Scientist: The target is a bacterial DUF4258 domain-containing protein, or possibly one domain of it, and the binder is an antibody Fv.

Target: MSGLTFTSILWDRDDDPEGNVPHIARHNVTTEEVEDVFKKPTGTGTSRSSGRPIVFGDTRAGRHIMVAYEGIDASTAYPITAYEVRKRRRP

Starting design: VH: EVQLVESGAEVKKPGSSVKVSCKASGYIFNTRAIHWVRQAPGQGLEWMGGIYPIKDKIYYAQKFQGRVTITADESTSTAYMELSSLRSEDTAVYYCARQLIGSSGAMAVWGQGTTVTVSS VL: QSALTQPASVSGSLGQSVTISCTGTSSDFRGQSDVSWYQQHPGKAPNLMIYEFHRSPGVSNRFSGSKSGNTASLTISGLQAEDEADYYCSSSTSNYNPVFGGGTKLTVL

Predicted structure:
């Protein structure tokens, strides 16, 4: 059973220079990659710096992505930022 | 285009109240915090408080606690700041500002400012 | 209330570099404090230039930010006449209570 129940992702308008789309794009992460992370999360947590919930997942290209977000409601997530992170090393 | 448009200039007497509006457009209003910052003539910037709609929280600077009320009307995408018991030292330009995405309180989009003059 | 200290004024000649400092207490900068820098021309609203070390969209790469200990710095290289303005630092913590520095007037000679 997944720990995440979101069925939709809220994206700001493409032409908002301060919207979540260009903000995430600064880290070379696409909206498709963020959506893939929410479809098949590999981990969850809480951001140390902001206290926001975070979700991890892998893209088809093998990138390990972390997404920080806010839950707008029970079914809708608003992505705040995302970036590629290193996978945990084996012990 | 994201915009914050504030209400017009006000001239007030000491002891009265003023309510400044900040109409937001071009984004989903409840996704971002709105802050209120004032600047007295020739002086620096002073944070008064902010409203965080997603977190359903309102914060006030300690200096203004008890005199300032910040509210929002989601149906009109408008934030309000009301300052009561006005004094001459409350003469200032009052700005609203939208919080920068991913920040703890940086302010990226600003209204044009509302001049409030408190005089007899 | 201002908890951050900036020099009242700094100056530099065209083409030079200038650094504006912003000093807080350890509680202002400890841990997860975010630092931002604003430019304000006379009669205009402040304009966010830097958040942490990231420039706002459209801001020249002549502007850069840094932080060491309890001091944040804004460096402006290749000074131009248009850089003459007031500059404010701001810090906010996970408590979401931003504070501003007192402001620095930059004069371009």
């Amino acid at each position: 059973m997944s720990g995440l129940t979101f069925t939709s992702i809220l994206w700001d308008r493409d032409d908002d220079p301060e919207g979540n789309v260009p903000h995430i794009a600064r880290h070379n992460v696409t909206t498709e990659e963020v959506e893939d992370v929410f479809k098949k999360p590999t981990g969850t947590g809480t951001s140390r710096s902001s206290g926001r919930p975070i979700v991890f997942g892998d893209t088809r290209a093998g990138r390990h992505i972390m997404v920080a977000y806010e839950g707008i409601d029970a079914s809708t997530a608003y992505p705040i930022t995302a970036y590629e992170v290193r996978k945990r090393r084996r012990p | 285009e994201v915009q914050l448009v504030e209400s017009g200039a006000e001239v007030k007497k000491p002891g009265s109240s003023v309510k400044v509006s900040c109409k937001a457009s071009g984004y989903i209003f409840n996704t971002r915090a709105i802050h209120w910052v004032r600047q007295a003539p020739g002086q620096g910037l002073e944070w008064m408080g902010g409203i965080y709609p997603i977190k359903d929280k309102i914060y006030y600077a300690q200096k203004f606690q008890g005199r300032v009320t910040i509210t929002a009307d989601e149906s009109t995408s408008t934030a309000y700041m009301e300052l009561s018991s006005l004094r001459s030292e409350d003469t200032a330009v009052y700005y609203c500002a939208r919080q920068l995405i991913g920040s703890s309180g940086a302010m990226a989009v600003w209204g044009q400012g509302t001049t409030v003059t408190v005089s007899s | 209330q201002s908890a951050l200290t900036q020099p009242a004024s700094v100056s530099g000649s065209l083409g030079q570099s200038v650094t504006i400092s912003c000093t807080g207490t350890s509680s202002d900068f400890r841990g997860q404090s975010d630092v931002s820098w604003y430019q304000q021309h006379p009669g205009k609203a402040p304009n966010l230039m830097i958040y942490e070390f990231h420039r706002s969209p459209g801001v020249s790469n002549r502007f850069s930010g840094s932080k060491s200990g309890n001091t944040a710095s804004l460096t402006i290289s290749g000074l131009q006449a248009e850089d003459e303005a007031d500059y404010y630092c701001s810090s906010s913590t996970s408590n979401y209570n931003p504070v501003f520095g007192g402001g620095t007037k930059l004069t371009v000679l």

What is the site like?

Colleague: It spans strands, part of a helix and an acidic loop containing the target's Asp12, Asp16 and Glu18. Every structure and binding effect here is predicted, and none is measured. Numbering runs sequentially along each chain, and each design modifies the incumbent, the best so far.

Scientist: What is the verdict on VH threonine 31 to alanine, in CDR-H1?

Colleague: Neutral, by prediction, so the start remains the incumbent. Both side chains rest against the target's Tyr78, suggesting that the threonine hydroxyl adds little.

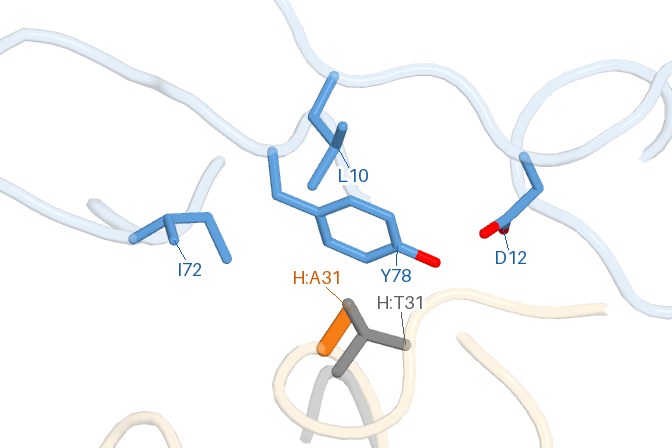
VH threonine 31 to alanine, with the old side chain gray, the new one orange, and target residues including Ile72 and Tyr78 blue. Only one of the repeated predictions is pictured each time, with dashes for its possible hydrogen bonds; the discussion ignores those that don't recur across predictions.

Scientist: Could VH lysine 55 to aspartate in CDR-H2, with VH arginine 98 to threonine in CDR-H3, cost the binder some grip?

Colleague: Yes, the predicted grip loosens. VH Lys55 only grazes the target's Glu70, but VH Arg98 forms salt bridges with its Asp16 and Glu18. The new design has no reliable pose. Losing two positive charges beside acidic residues is a plausible cause.

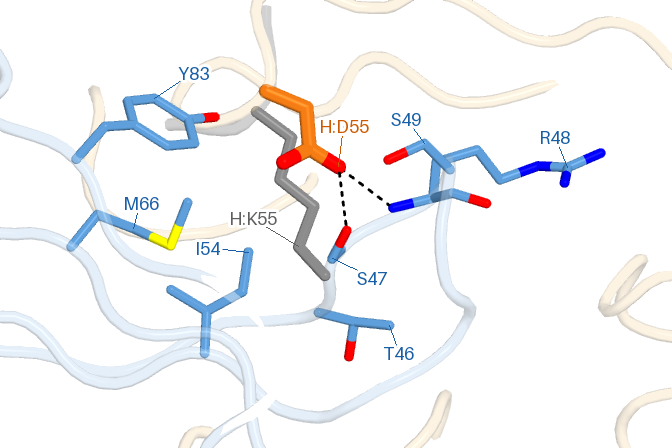
VH lysine 55 to aspartate near target Arg48 and Tyr83, with the old binder overlaid on the new pose.

Scientist: Would you expect VH isoleucine 54 to leucine in CDR-H2, with VH alanine 108 to aspartate in CDR-H3, to help engagement?

Colleague: No, they are expected to hinder it. In the incumbent, VH Ile54 lies against the target's Glu70 and Ile72, and VH Ala108 against its Glu18. The new placement is uncertain, but an aspartate could repel that Glu18.

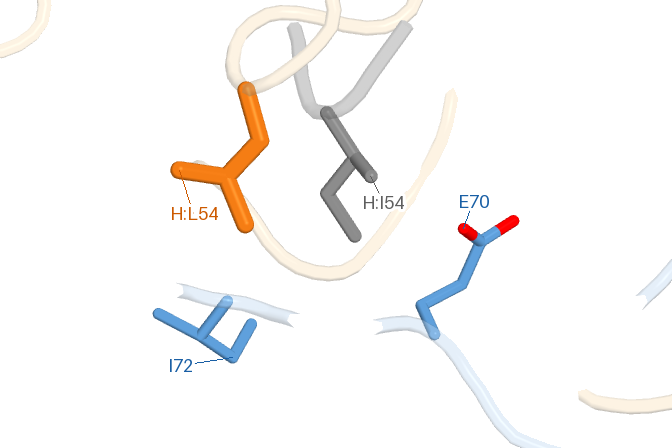
VH isoleucine 54 to leucine beside target Glu70 and Ile72.

Scientist: If the binder carried VH threonine 31 to isoleucine, plus VL glutamine 32 to asparagine in CDR-L1, would binding get stronger?

Colleague: No, modelled binding stays about the same, and neither change is kept. VH Ile31 reaches the target's Ile72 as well as Tyr78, and VL Asn32 sits more snugly on its Ser49. However, VH Arg32 loses a salt bridge to target Asp12 and a hydrogen bond to target Tyr78, perhaps cancelling the gains.

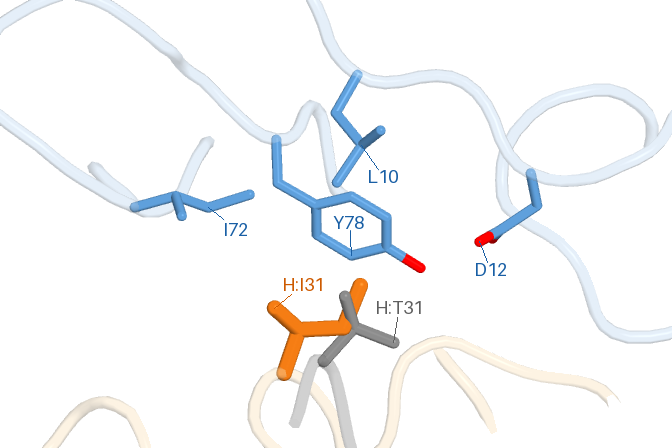
VH threonine 31 to isoleucine near target Asp12, Ile72 and Tyr78.

Scientist: What happens to affinity with VH isoleucine 101 to leucine and VH alanine 108 to aspartate, both in CDR-H3?

Colleague: Predicted affinity falls. VH Ile101 nestles among the target's Asn20, His23, Tyr78 and Ile80, while the variant cannot be placed with confidence. Leucine's different branching may fit less well, or the aspartate may repel target Glu18.

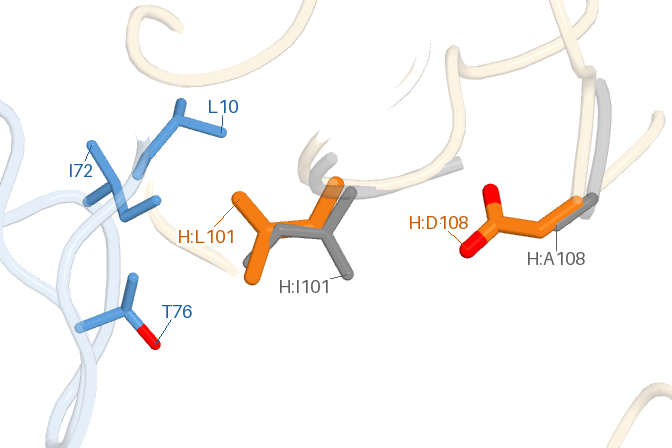
VH isoleucine 101 to leucine and alanine 108 to aspartate, with target Leu10, Ile72 and Thr76 and the old binder overlaid on the new pose.

Scientist: After VH arginine 32 to serine in CDR-H1 and VL tyrosine 96 to glycine in CDR-L3, how well does it bind?

Colleague: Less well than before, the prediction says. VH Arg32 pairs with the target's Asp12 and hydrogen-bonds to its Tyr78 and Glu18 backbone. VL Tyr96 bonds to the backbone of target Ser50. No dependable pose emerges, and such small replacements probably cannot span those gaps.

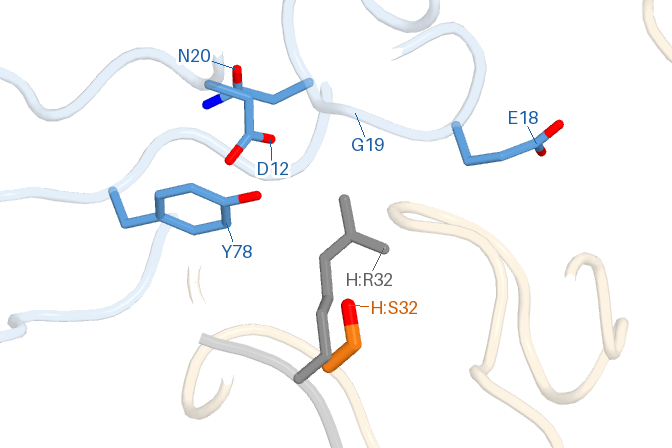
VH arginine 32 to serine near target Asp12, Glu18 and Tyr78.

Scientist: Your verdict on VH isoleucine 54 to lysine with VH isoleucine 101 to histidine?

Colleague: Detrimental, as modelled. Both isoleucines offer nonpolar surface, one to the target's Ile72 and the other to its Tyr78 and Ile80. More polar residues may suit those patches poorly, though the new contacts are unresolved.

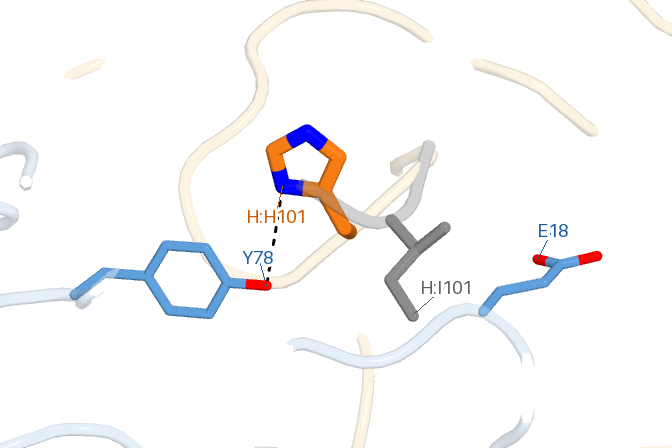
VH isoleucine 101 to histidine near target Glu18 and Tyr78, with the old binder overlaid on the new pose.

Scientist: Could VH threonine 31 to valine with VH arginine 32 to phenylalanine cost some grip?

Colleague: Yes, the computed grip loosens, and the pose is doubtful. Since VH position 31 appears to accept alanine and isoleucine, suspicion falls on phenylalanine, which cannot replace the arginine's salt bridge to target Asp12 or its hydrogen bonds.

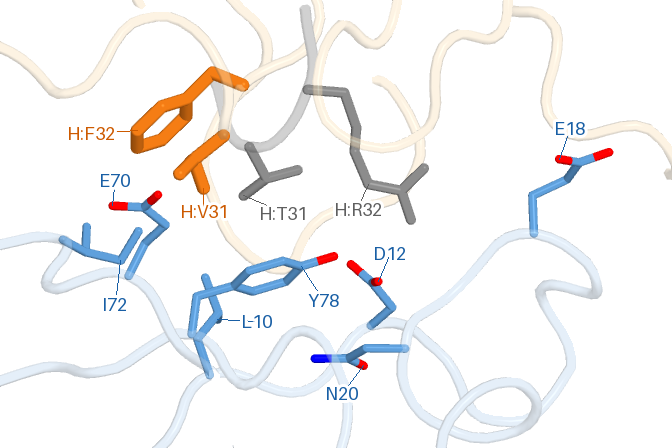
VH arginine 32 to phenylalanine and threonine 31 to valine near target Asp12, Glu18 and Tyr78.

Scientist: Would you expect VH isoleucine 28 to proline in CDR-H1, with VH glycine 102 to aspartate in CDR-H3, to help?

Colleague: Yes, they are predicted to help, and this becomes the incumbent. Where glycine only brushes the surface, VH Asp102 forms a salt bridge with the target's Arg52, hydrogen-bonds to its His23, and fits against that histidine, Ile80 and Thr81. VH Pro28 retains the contact with target Leu10, and VL Pro57 now meets target Glu18. The aspartate looks the likelier contributor, but the changes arrive together.

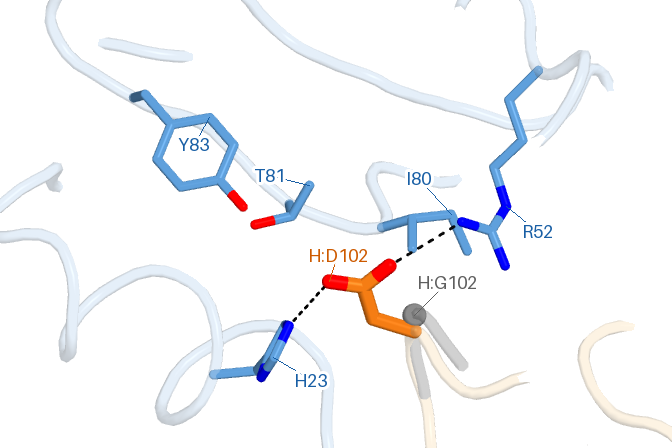
VH glycine 102 to aspartate among target His23, Arg52, Ile80 and Thr81.

Scientist: If that incumbent carried VH arginine 32 to valine and VH isoleucine 54 to tyrosine, would binding strengthen?

Colleague: No, it is predicted to weaken greatly, with no trustworthy pose. Valine cannot reproduce the arginine's polar links to the acidic loop, and tyrosine may be too bulky beside the target's Glu70 and Ile72.

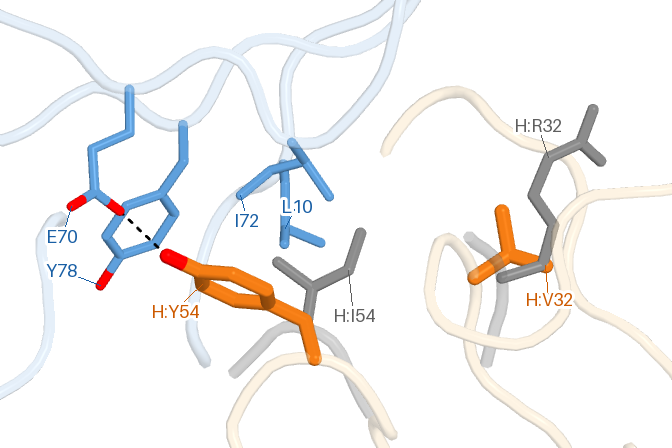
VH isoleucine 54 to tyrosine and arginine 32 to valine near target Glu70, Ile72 and Tyr78, with the old binder overlaid on the new pose.

Scientist: What happens to affinity with VH arginine 98 to serine alone?

Colleague: Computed affinity falls steeply. The incumbent's VH Arg98 forms a salt bridge with target Asp16, and with serine the placement becomes unreliable. This single change shows that the arginine matters to the prediction, probably through its charge and reach.

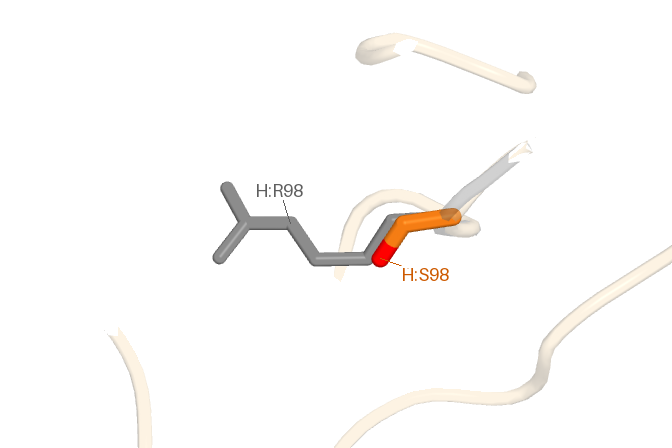
VH arginine 98 to serine, with the old binder overlaid on the new pose and no target residue close enough to draw.

Scientist: After VH arginine 32 to phenylalanine and VH isoleucine 101 to leucine, how well does it bind?

Colleague: Far less well, by prediction. Both original residues touch the target's Tyr78, and the arginine also holds its Asp12 and Glu18. The variant has no convincing pose, perhaps because neighbouring polar and nonpolar contacts are disturbed together.

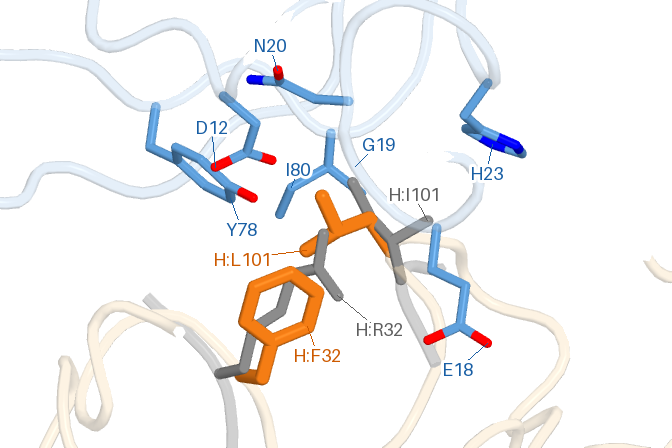
VH isoleucine 101 to leucine and arginine 32 to phenylalanine near target Asp12, His23, Tyr78 and Ile80.

Scientist: And the verdict on VH aspartate 102 to valine, with VL proline 57 to histidine in CDR-L2?

Colleague: Strongly detrimental, as computed. Valine has no charge to pair with the target's Arg52, and histidine replaces a proline resting on its Pro17 and Glu18. Either could be responsible, and the new arrangement is unclear.

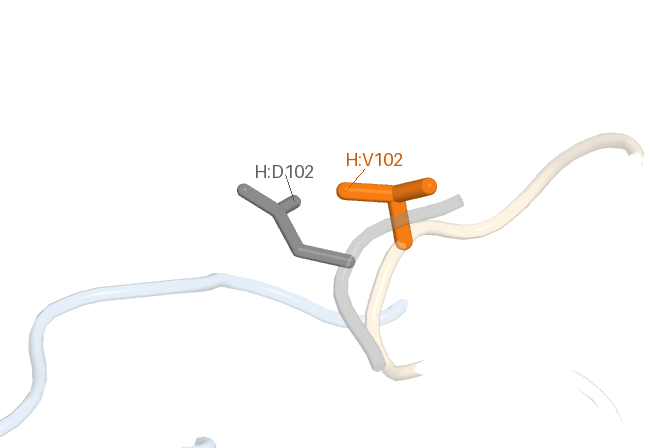
VH aspartate 102 to valine, with the old binder overlaid on the new pose and no target residue near enough to show.

Scientist: Could VH proline 28 to arginine cost some grip?

Colleague: No, the predicted grip tightens, making this the incumbent. VH Arg28 keeps the contact with the target's Leu10, extends to its Ile72 and forms a salt bridge with its Asp73. A long side chain with a charged tip seems to suit a nonpolar patch bordered by an acid.

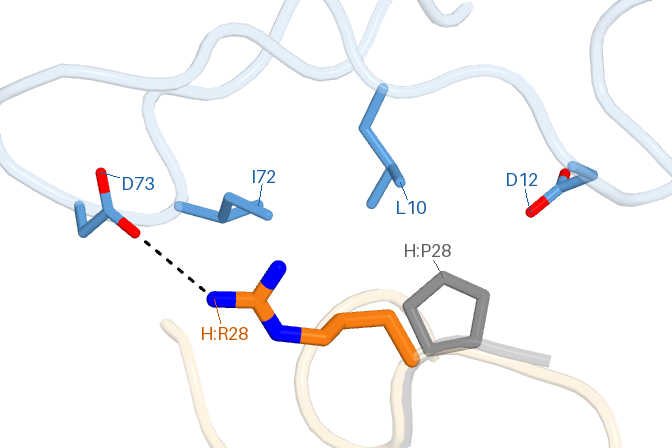
VH proline 28 to arginine beside target Leu10, Ile72 and Asp73.

Scientist: Would you expect VH isoleucine 101 to leucine, with VL histidine 54 to asparagine in CDR-L2, to help engagement?

Colleague: No, they hinder modelled engagement. VH Leu101 touches the same target residues as isoleucine, while VL Asn54 hydrogen-bonds to target Arg26, which the histidine leans against. These contacts do not explain the decline.

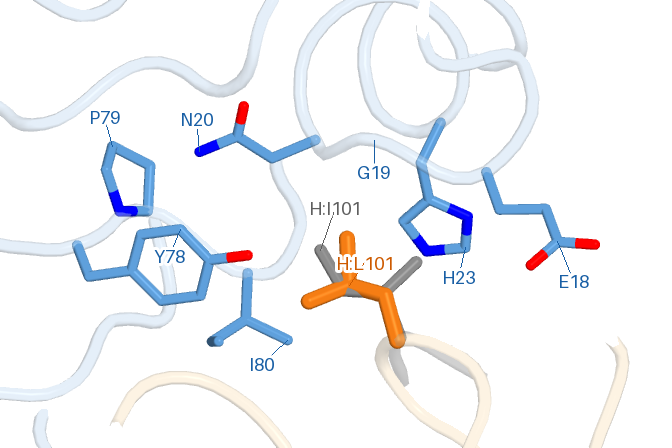
VH isoleucine 101 to leucine among target Asn20, His23, Tyr78 and Ile80.

Scientist: If it carried VH glycine 26 to glutamine and VH threonine 31 to leucine, both in CDR-H1, would binding get stronger?

Colleague: No, predicted binding weakens instead. VH Gly26 skims the target's Arg13, whereas glutamine finds no lasting partner. VH Leu31 adds target Leu10 to the contacts with Ile72 and Tyr78. Elsewhere, VH Val2, Leu100 and Ile101 lose touch with target Asp16, Glu18 and Tyr78, respectively, so the added bulk may shift the binder.

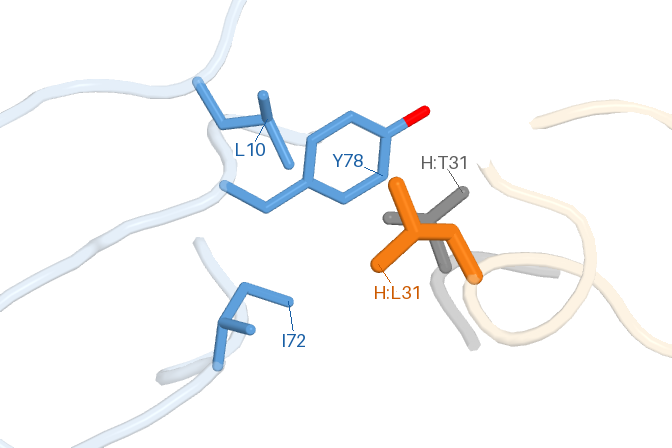
VH threonine 31 to leucine beside target Leu10, Ile72 and Tyr78.

Scientist: What happens to affinity with VH glycine 26 to phenylalanine and VH aspartate 102 to lysine?

Colleague: Predicted affinity falls sharply, and the pose is uncertain. Lysine puts a positive charge where aspartate pairs with target Arg52, making repulsion plausible. Replacing the flexible glycine near target Arg13 may also contribute.

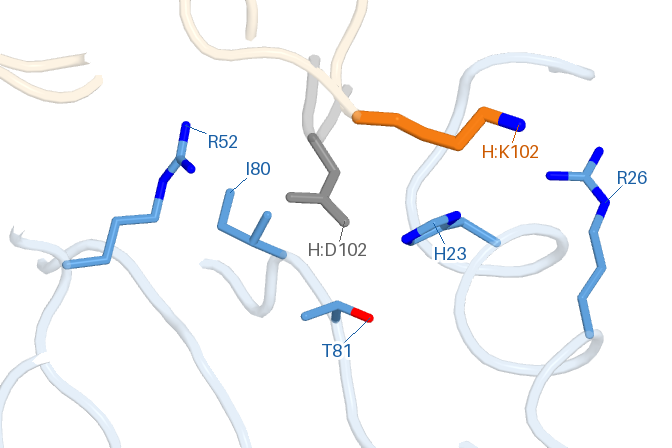
VH aspartate 102 to lysine near target His23, Arg26 and Arg52.

Scientist: After VH asparagine 30 to isoleucine in CDR-H1 and VH isoleucine 54 to leucine, how well does it bind?

Colleague: Far better than before, by prediction, and both changes are kept. VH Ile30 settles against the target's Ile72, which asparagine hardly reaches, while VH Leu54 maintains contact with its Glu70 and Ile72. Better burial of that nonpolar side chain may explain the gain, though neither change is isolated. Leucine's presence here also points to VH Asp108 as the likelier problem in their earlier pairing.

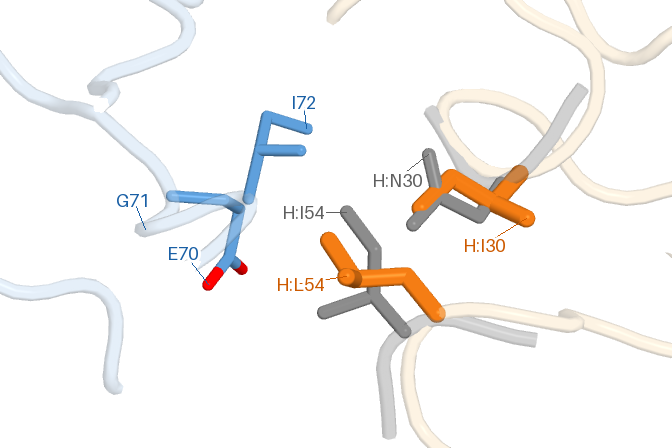
VH isoleucine 54 to leucine and asparagine 30 to isoleucine beside target Glu70, Gly71 and Ile72.

Scientist: Which design is best overall?

Colleague: That one, with predicted binding far better than the start's and a confidently modelled interface. It differs from the start by VH Arg28, Ile30, Leu54 and Asp102.

Final design: VH: EVQLVESGAEVKKPGSSVKVSCKASGYRFITRAIHWVRQAPGQGLEWMGGIYPLKDKIYYAQKFQGRVTITADESTSTAYMELSSLRSEDTAVYYCARQLIDSSGAMAVWGQGTTVTVSS VL: QSALTQPASVSGSLGQSVTISCTGTSSDFRGQSDVSWYQQHPGKAPNLMIYEFHRSPGVSNRFSGSKSGNTASLTISGLQAEDEADYYCSSSTSNYNPVFGGGTKLTVL

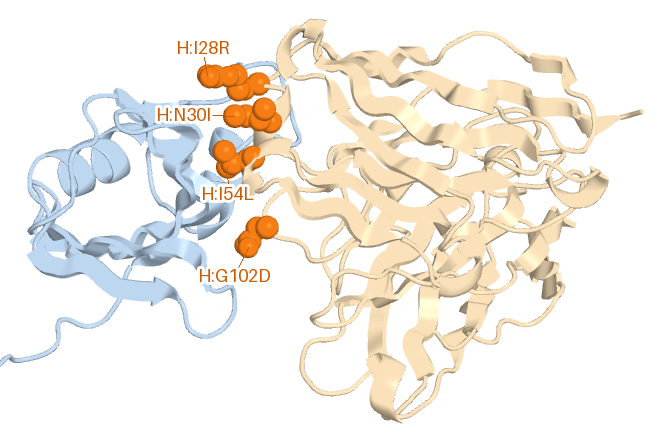
The final complex, with the target pale blue, the binder pale orange, and side chains that differ from the start as orange spheres.

Scientist: So what does this target want from a binder?

Colleague: The predictions favor matched charges, supplied by VH. Arginines at VH 32 and 98 meet the target's Asp12 and Asp16, aspartate at VH 102 meets its Arg52 and His23, and VH Lys55 pairs with its Glu70. Arginine is also preferred to proline at VH 28, although in the final complex it keeps only its contact with target Leu10.

They also favor aliphatic side chains on the nonpolar patches: VH Ile30 and Leu54 around target Ile72, and VH Ile101 against target Tyr78 and Ile80. VH position 31 allows some variety without an evident gain. The predictions argue most directly against removing VH Arg98. On the evidence of paired changes, they also discourage replacing VH Arg32, Ile101 or Asp102, enlarging VH Gly26, or putting an acid at VH 108 beside the target's Glu18.